# A nanobody against a Chitinophagaceae redoxin domain-containing protein

Target sequence, possibly a single domain of the protein: MKWLMVLLICGIGNSLWAQTPKQDPPYKKNPVLPELEIMQPDNSLLTRNQLKKQATLIMYFSPDCDHCIQQMDEMSKRMNDLKKLQVVMVTYQPMEQLVDFVKKYKLADHSNFKTGRDIKFQLPGFYQIKSLPYFALYDKDFKLITTFESNTKVDKILKAFRK

Starting nanobody (VHH): EVQLVESGGGVVQPGGSLRLSCVASRIISSLSLVAWYRQTPGNQRDWLATIAYDGNSNYADSVKGRFTVSRDNAKNTVYLQMNSLRPEDTALYYCRDLATGYWGQGTLVTVSS

A model of the two together, with the target as the first chain:
Amino acid sequence: MKWLMVLLICGIGNSLWAQTPKQDPPYKKNPVLPELEIMQPDNSLLTRNQLKKQATLIMYFSPDCDHCIQQMDEMSKRMNDLKKLQVVMVTYQPMEQLVDFVKKYKLADHSNFKTGRDIKFQLPGFYQIKSLPYFALYDKDFKLITTFESNTKVDKILKAFRK
Amino acid sequence: EVQLVESGGGVVQPGGSLRLSCVASRIISSLSLVAWYRQTPGNQRDWLATIAYDGNSNYADSVKGRFTVSRDNAKNTVYLQMNSLRPEDTALYYCRDLATGYWGQGTLVTVSS
């Protein structure tokens, strides 16, 4: 189906809908790394207090999502460049899918990568995620630098970090 | 073609209820993460709710308590139950499969006396 054609007969003063302010999403209202409850493959819980005070990239993903697989294929070619970041990969999918994904990409071999399951299902609403993979980049003080939606080149992520 | 199809829109009085459906073709795999949005003319699409394959869900503050998202995985269908509807809920409602990026075509909800 084509877009709904909105026929606006533009008279002065008919913009009442445009005057309703939009609320910012939660991540913009509180631009600090959120408290996390991330169940890791070893069944331990990862929280914000357990992260190093280091620039942090949150990546929300699904192991069976084609865009996420393509993204991880590109990131796996750039592991040395990504060592500058603490990468926290978070999924909503069952733990067995996460475990298989971690094995496939050998993520346990890279100490700057942490993976886990969003057991409270908090992040989709906090970021108002519209596409996977989703990225939120935080500085060493856990203050938000920027977000990215869908596949994002590693160079773009690294350039944003250096600002 | 692989599409999401919304249905269940219509005209309803203030205080009324509607149930929207979002159905995926077999080509979209599991609808593992689906969100509902709505759009009024001249505005961006507003997020309403997100639901995962296992039923975990969350909601925008503007609809929390009035809207409920649910799913029937055997039918590859996600629902949006809308209660206590208000005139400001009038919009074109969309679902999106966040894992694939597919949108539905939208279903119109009009709340009017």
């Amino acid at each position: 189906m084509k877009w709904l054609m909105v026929l606006l007969i533009c008279g002065i003063g008919n913009s009442l809908w445009a005057q309703t302010p939009k609320q910012d999403p939660p991540y913009k209202k509180n631009p600090v790394l959120p408290e996390l409850e991330i169940m890791q493959p070893d069944n331990s819980l990862l929280t914000r207090n357990q992260l190093k005070k280091q620039a942090t990239l949150i990546m929300y993903f699904s192991p069976d999502c084609d865009h996420c697989i393509q993204q991880m294929d590109e990131m796996s070619k750039r592991m040395n460049d990504l060592k500058k970041l603490q990468v926290v990969m978070v999924t909503y999918q069952p733990m067995e899918q996460l475990v298989d994904f971690v094995k496939k990409y050998k993520l346990a071999d890279h100490s700057n990568f942490k993976t886990g399951r969003d057991i409270k299902f908090q992040l989709p609403g906090f970021y108002q995620i519209k596409s996977l993979p989703y990225f939120a980049l935080y500085d060493k003080d856990f203050k938000l630098i920027t977000t990215f939606e869908s596949n994002t080149k590693v160079d773009k992520i690294l350039k944003a970090f250096r600002k | 073609e692989v599409q999401l199809v919304e249905s269940g829109g219509g005209v309803v009085q203030p205080g009324g209820s509607l149930r929207l459906s979002c159905v995926a073709s077999r080509i979209i795999s599991s609808l593992s993460l689906v969100a509902w949005y709505r759009q009024t003319p001249g505005n961006q699409r507003d997020w309403l709710a997100t639901i995962a394959y296992d039923g975990n869900s969350n909601y925008a503050d503007s609809v929390k308590g009035r809207f409920t998202v649910s799913r029937d995985n055997a039918k590859n269908t996600v629902y949006l139950q809308m209660n206590s509807l208000r005139p400001e809920d009038t919009a074109l409602y969309y679902c999106r499969d966040l894992a694939t990026g597919y949108w539905g075509q939208g279903t119109l909800v009009t709340v009017s006396s």

The site centred on target Tyr92, Phe121, helical Pro124 and Gly125, and the loop from Gln128 to Leu132. The nanobody's CDR1 met Tyr92, its CDR2 surrounded Phe121, and its CDR3 and framework lay against the loop. Numbering is sequential along each chain and follows no antibody scheme.

All structures and outcomes here were computed by a structure prediction model, and none has been verified experimentally. Each round made substitutions in the parent sequence, the best nanobody up to that point, and was compared with it.

## Round 1: Asn58Val and Arg96Asn

Valine in place of Asn58 (CDR2), with asparagine in place of Arg96 (CDR3), was predicted to strengthen binding and became the parent sequence. Val58 still rested on target Phe121 but gave up the hydrogen bond to its backbone and the contact with Gly125. Asn96 kept the bond to the target's Lys130 backbone and lost the one to Ser131.

In the framework, Trp103 gained contact with target Lys130, and Tyr37 moved its hydrogen bond from the Ile129 backbone to that of Gln128. Binder Leu33 left target Leu132. Removing a positive charge beside a lysine may have helped, as may a nonpolar neighbour for Phe121, but neither substitution was tested alone.

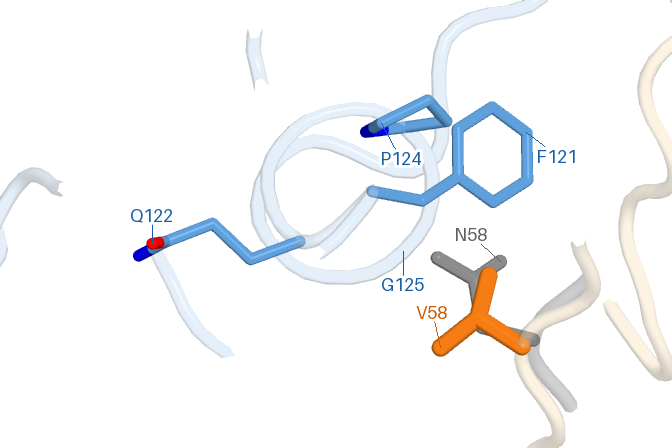
Valine in place of Asn58 near target Phe121, Pro124 and Gly125, with the old side chain gray, the new one orange and target residues blue. Each close-up shows one of several predicted models, with close polar atoms joined by dashes; the text follows the consensus of the predictions, so the two can differ.

## Round 2: Ser32Thr and Thr50Glu

With threonine in place of Ser32 (CDR1) and glutamate in place of Thr50 (CDR2), the design underperformed badly in silico. The model could not place it reliably, so its contacts were unknown. Ser32 had hydrogen-bonded to target Tyr92, and Thr50 had sat against Phe121 and Pro124. Burying a carboxylate on that nonpolar patch would probably be costly, although the extra methyl at 32 may also have interfered.

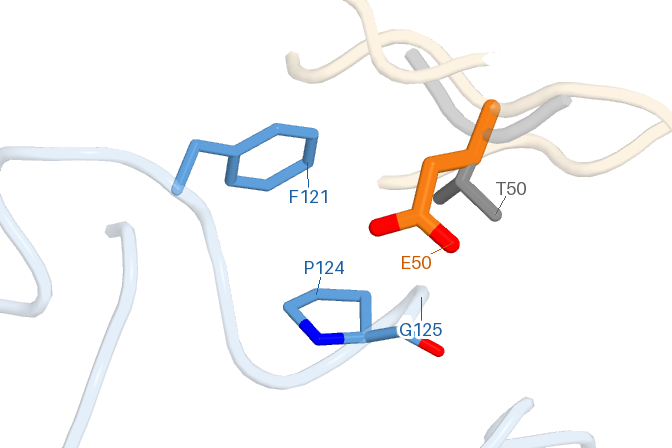
Glutamate in place of Thr50, overlaid on the parent's pose near target Phe121, Pro124 and Gly125.

## Round 3: Val58Lys and Asn96Lys

Lysine in place of both Val58 and Asn96 was predicted to impair binding severely. Again, no trustworthy complex emerged. In the parent's arrangement, one new charge would have faced target Phe121 and the other Lys130, so poor solvation and repulsion were both plausible causes.

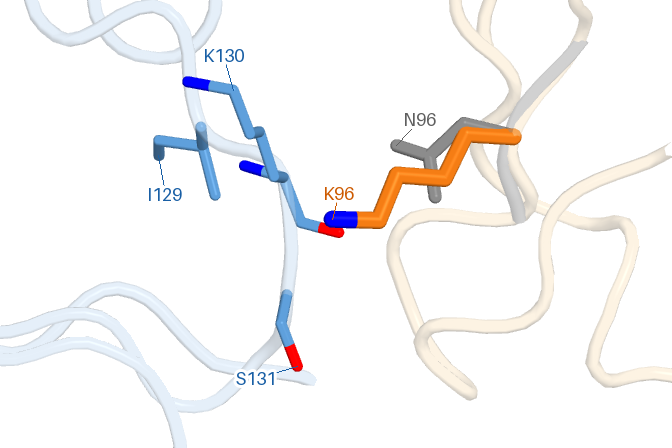
Lysine in place of Asn96, overlaid on the parent's pose near target Ile129, Lys130 and Ser131.

## Round 4: Leu33Met and Val58Tyr

Methionine in place of Leu33 (CDR1) and tyrosine in place of Val58 gave what was expected to be a much weaker binder. Met33 kept target Phe121 but exchanged Tyr92 for Pro124 and Leu132, while Tyr58 spread from Phe121 onto Pro124 and Gly125. The nanobody moved, breaking the hydrogen bonds from its Ser32 to target Tyr92 and from its Tyr37 to Gln128. Its Thr50 also left Pro124. The new contacts apparently came at the expense of the wider fit.

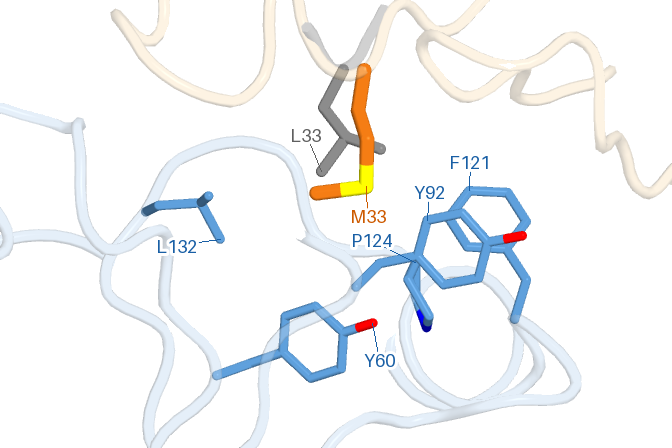
Methionine in place of Leu33 among target Tyr92, Phe121, Pro124 and Leu132.

## Round 5: Ser32Ala and Leu98Val

Alanine in place of Ser32, with valine in place of Leu98 (CDR3), left predicted binding about the same, and the parent sequence stayed. Ala32 had no hydroxyl to bond with target Tyr92 and only grazed it. Val98 preserved leucine's contacts with target Ile129 and Lys130 and its backbone hydrogen bond to Leu132, adding close contact with Ser131 and Leu132. A gain at 98 may have offset a loss at 32, or both may have mattered little.

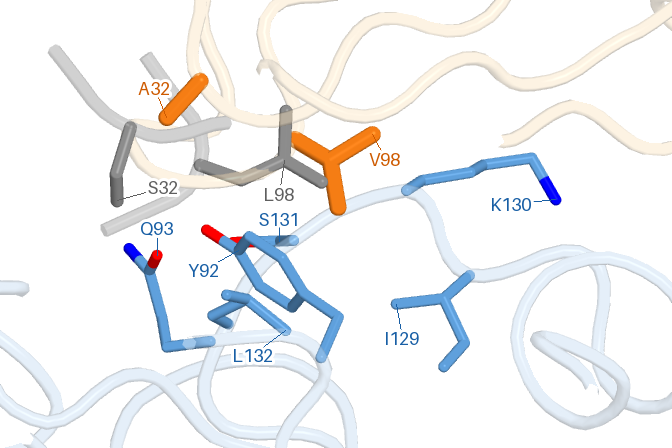
Alanine in place of Ser32 and valine in place of Leu98, with target Tyr92 and Ile129 to Leu132.

## Round 6: Ser57Thr and Asn96Arg

Predicted binding weakened sharply with threonine in place of Ser57 (CDR2) and arginine in place of Asn96. The variant's position on the target was too uncertain to interpret. Ser57 had only brushed target Phe121, whereas Asn96 had bonded to the Lys130 backbone, which cast suspicion on the restored positive charge. However, the starting design had docked with Arg96, so charge alone could not explain the result.

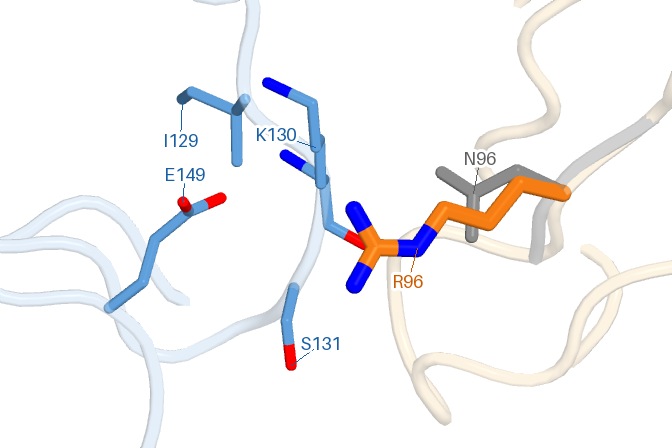
Arginine in place of Asn96, overlaid on the parent's pose near target Lys130, Ser131 and Glu149.

## Round 7: Tyr53Glu and Val58Asn

Glutamate in place of Tyr53 (CDR2) and asparagine in place of Val58 performed on a par with the parent in silico and were not kept. Tyr53 had lacked a steady partner. Glu53 hydrogen-bonded to target Gln93 but approached the like-charged Asp64. Asn58 traded nonpolar contact with target Phe121 for a bond to its backbone, and binder Ala52 gained contact with Tyr92 as Ser32 eased away. These changes may have roughly cancelled.

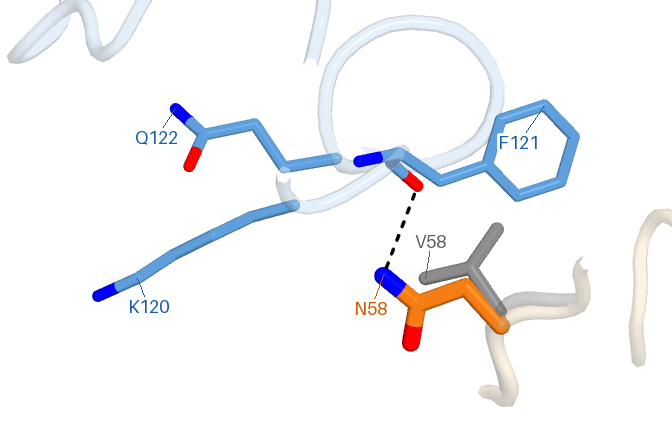
Asparagine in place of Val58 near target Lys120, Phe121 and Gln122, with the parent overlaid on the new pose.

## Round 8: Ala52Gly and Tyr53Met

Glycine in place of Ala52 (CDR2) and methionine in place of Tyr53 were predicted to weaken binding greatly. Without its methyl, position 52 nearly lost touch with target Phe121. Met53 only skimmed target Tyr92 and Gln93, and binder Ser32 no longer nestled against Tyr92. Glycine may have both left a gap and loosened CDR2, though methionine's share was unknown.

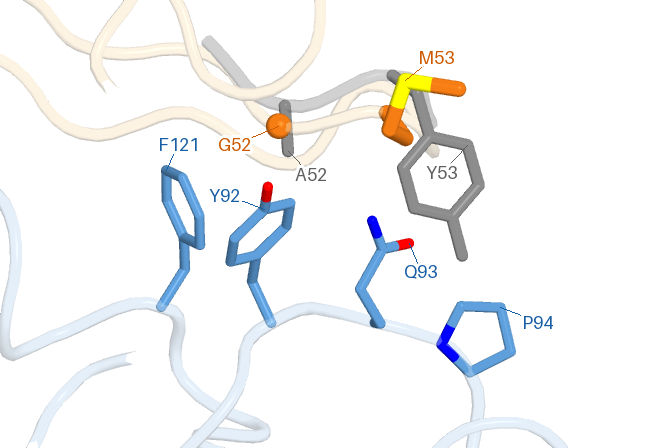
Glycine in place of Ala52 and methionine in place of Tyr53, near target Tyr92, Gln93 and Phe121.

## Round 9: Thr50Pro and Tyr53Glu

The variant with proline in place of Thr50 and glutamate in place of Tyr53 underperformed in silico. Pro50 held target Phe121 but lost Pro124, and Glu53 scarcely reached Gln93. Binder Asp54 gained a salt bridge to target Arg117, but binder Ser32 and Val58 drew back from Tyr92 and Phe121, respectively, and Tyr37 lost its bond to Gln128. Since Glu53 had appeared in a neutral pair, proline's backbone constraint was the likelier cause.

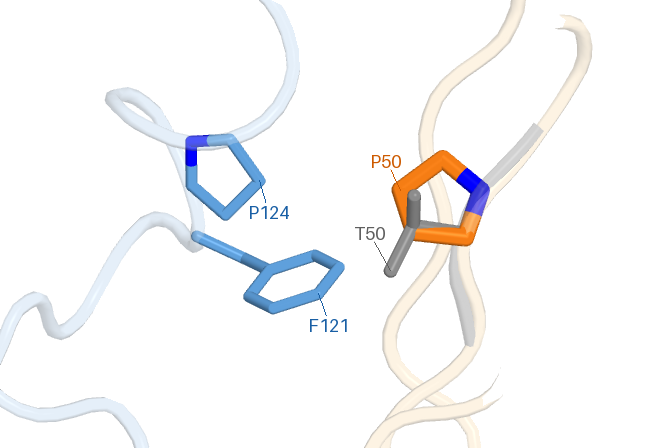
Proline in place of Thr50 near target Phe121 and Pro124, with the parent overlaid on the new pose.

## Round 10: Val58Met and Leu98Ser

Predicted binding hardly changed with methionine in place of Val58 and serine in place of Leu98, so the parent stood. The nanobody settled differently, with Met58 on target Gln122 and Gly125 instead of Phe121. Ser98 lost leucine's nonpolar contacts but kept the backbone bond to target Leu132 and added a hydrogen bond to the Ile129 backbone, which may have compensated.

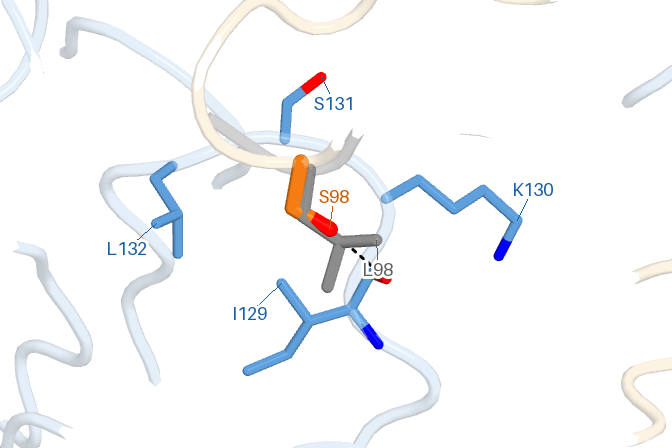
Serine in place of Leu98 beside target Ile129 to Leu132, with the parent overlaid on the new pose.

## Round 11: Tyr53Ile and Ala99Thr

Isoleucine in place of Tyr53, with threonine in place of Ala99 (CDR3), outperformed the parent sequence in silico and replaced it. Ile53 made glancing contact with target Gln93. Thr99 lightly touched target Cys65 and Leu132, as alanine had, and brushed Tyr92 instead of His67. Such faint contacts did not explain the gain.

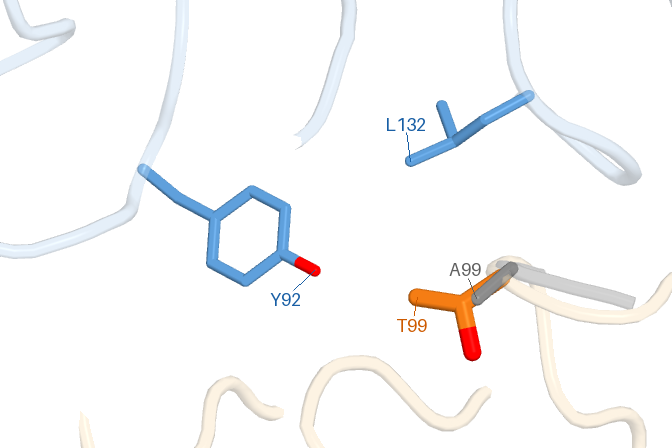
Threonine in place of Ala99 near target Tyr92 and Leu132, with the old binder overlaid on the new pose.

## Round 12: Ser32Gly and Gly101Ser

Glycine in place of Ser32 and serine in place of Gly101 (CDR3) produced a design expected to be a far weaker binder. The nanobody shifted, and position 32 lost its hydrogen bond and all steady contact with target Tyr92. Ser101, like glycine, merely grazed target Lys130 and Ser131. Because Ala32 had been tolerated without that bond, altered flexibility in either binder loop may have contributed.

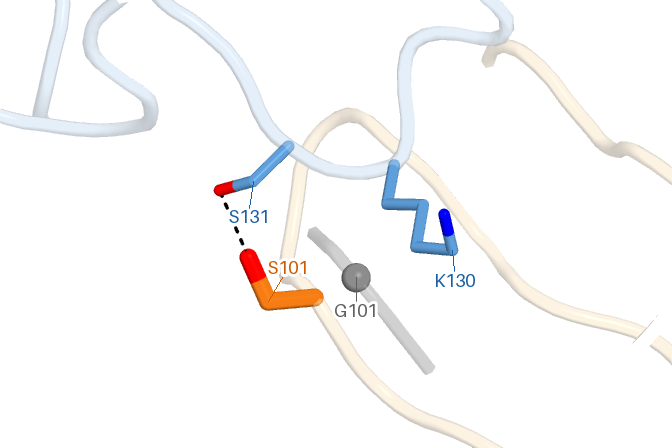
Serine in place of Gly101 beside target Lys130 and Ser131.

## Round 13: Ala52Val and Leu98Gly

Valine in place of Ala52 and glycine in place of Leu98 were predicted to impair binding heavily. Val52 reached target Tyr92 as well as Phe121, but the complex rearranged and binder Leu33 came off Phe121. Gly98 retained only the backbone bond to target Leu132. Unlike serine, it offered nothing to replace leucine's contacts, although crowding by Val52 was also possible.

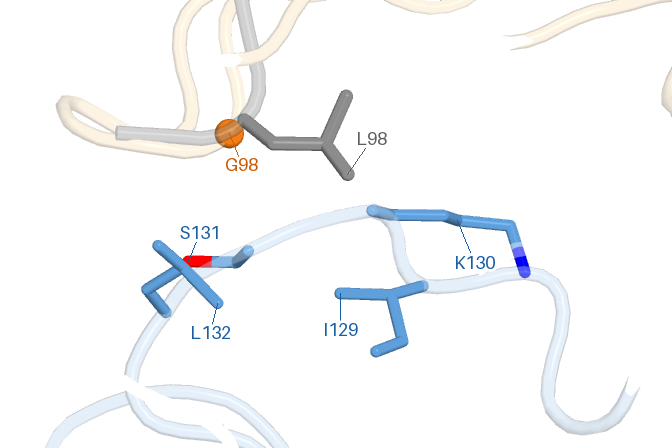
Glycine in place of Leu98 beside target Ile129 to Leu132.

## Round 14: Thr50Val and Val58Phe

The design with valine in place of Thr50 and phenylalanine in place of Val58 roughly matched the parent in silico and was set aside. Val50, shaped like threonine, kept target Phe121 and Pro124, suggesting that the hydroxyl was dispensable. The nanobody repositioned, and Phe58 lay against target Gln122, whereas valine in this parent had touched Phe121 and Gly125.

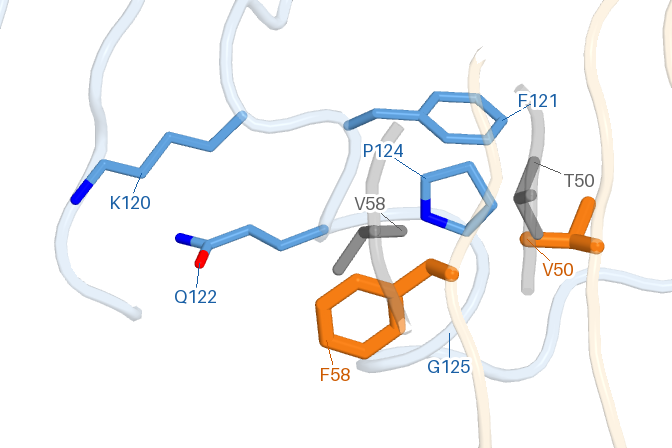
Valine in place of Thr50 and phenylalanine in place of Val58, near target Phe121, Gln122, Pro124 and Gly125.

## Round 15: Ile51Thr and Leu98Ile

Threonine in place of Ile51 (CDR2) and isoleucine in place of Leu98 were predicted to improve binding and were kept. Position 51 remained marginal to target Phe121. With a shift in docking, Ile98 lay along target Ile129 through Leu132 and preserved the backbone bond to Leu132. Val98 had shown the same coverage, so branching near the backbone probably suited this loop, but Thr51 could have contributed too.

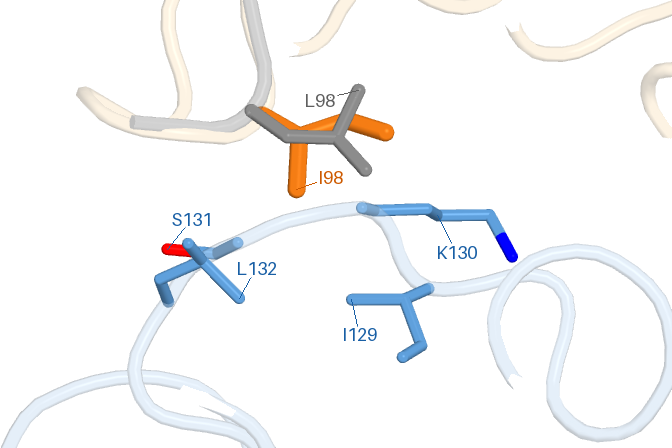
Isoleucine in place of Leu98 beside target Ile129 to Leu132.

## The resulting design

The best design overall came from round 15: EVQLVESGGGVVQPGGSLRLSCVASRIISSLSLVAWYRQTPGNQRDWLATTAIDGNSVYADSVKGRFTVSRDNAKNTVYLQMNSLRPEDTALYYCNDITTGYWGQGTLVTVSS

It carried Thr51, Ile53, Val58, Asn96, Ile98 and Thr99, had a confidently modelled interface, and far outperformed the starting nanobody in silico.

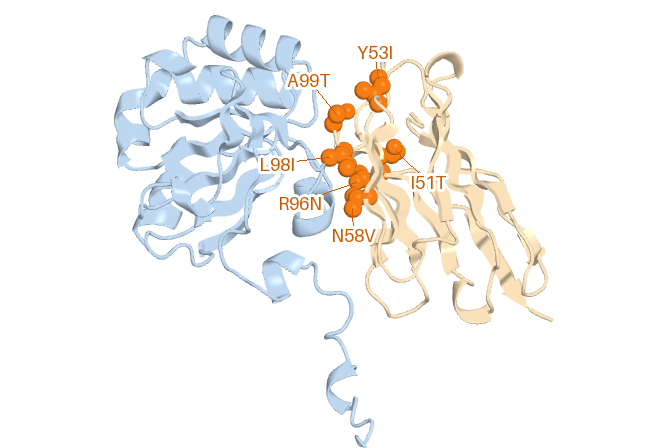
The final complex, with the target pale blue, the binder pale orange and side chains that differ from the start as orange spheres.

## What this target wants from a binder

All substitutions came in pairs, so single-position preferences remain inferences. Around target Tyr92, Phe121 and Pro124, the predictions favored compact, uncharged binder residues: serine at 32 for the Tyr92 hydrogen bond, leucine at 33, threonine or valine at 50, and alanine at 52, with Asn56 alongside. Position 58 was more permissive, with valine retained and asparagine, methionine and phenylalanine appearing in neutral pairs.

Along the target's Gln128 to Leu132 loop, they favored neutral asparagine at 96, bonded to the Lys130 backbone, and isoleucine at 98, combining nonpolar contact with the backbone bond to Leu132. Framework Tyr37, Trp47 and Trp103 completed this side of the interface.

The predictions argued against charge at binder positions 50, 58 and 96, proline at 50, glycine at 32, 52 or 98, and added bulk that displaced neighbouring contacts, as the Met33 and Tyr58 pair appeared to do.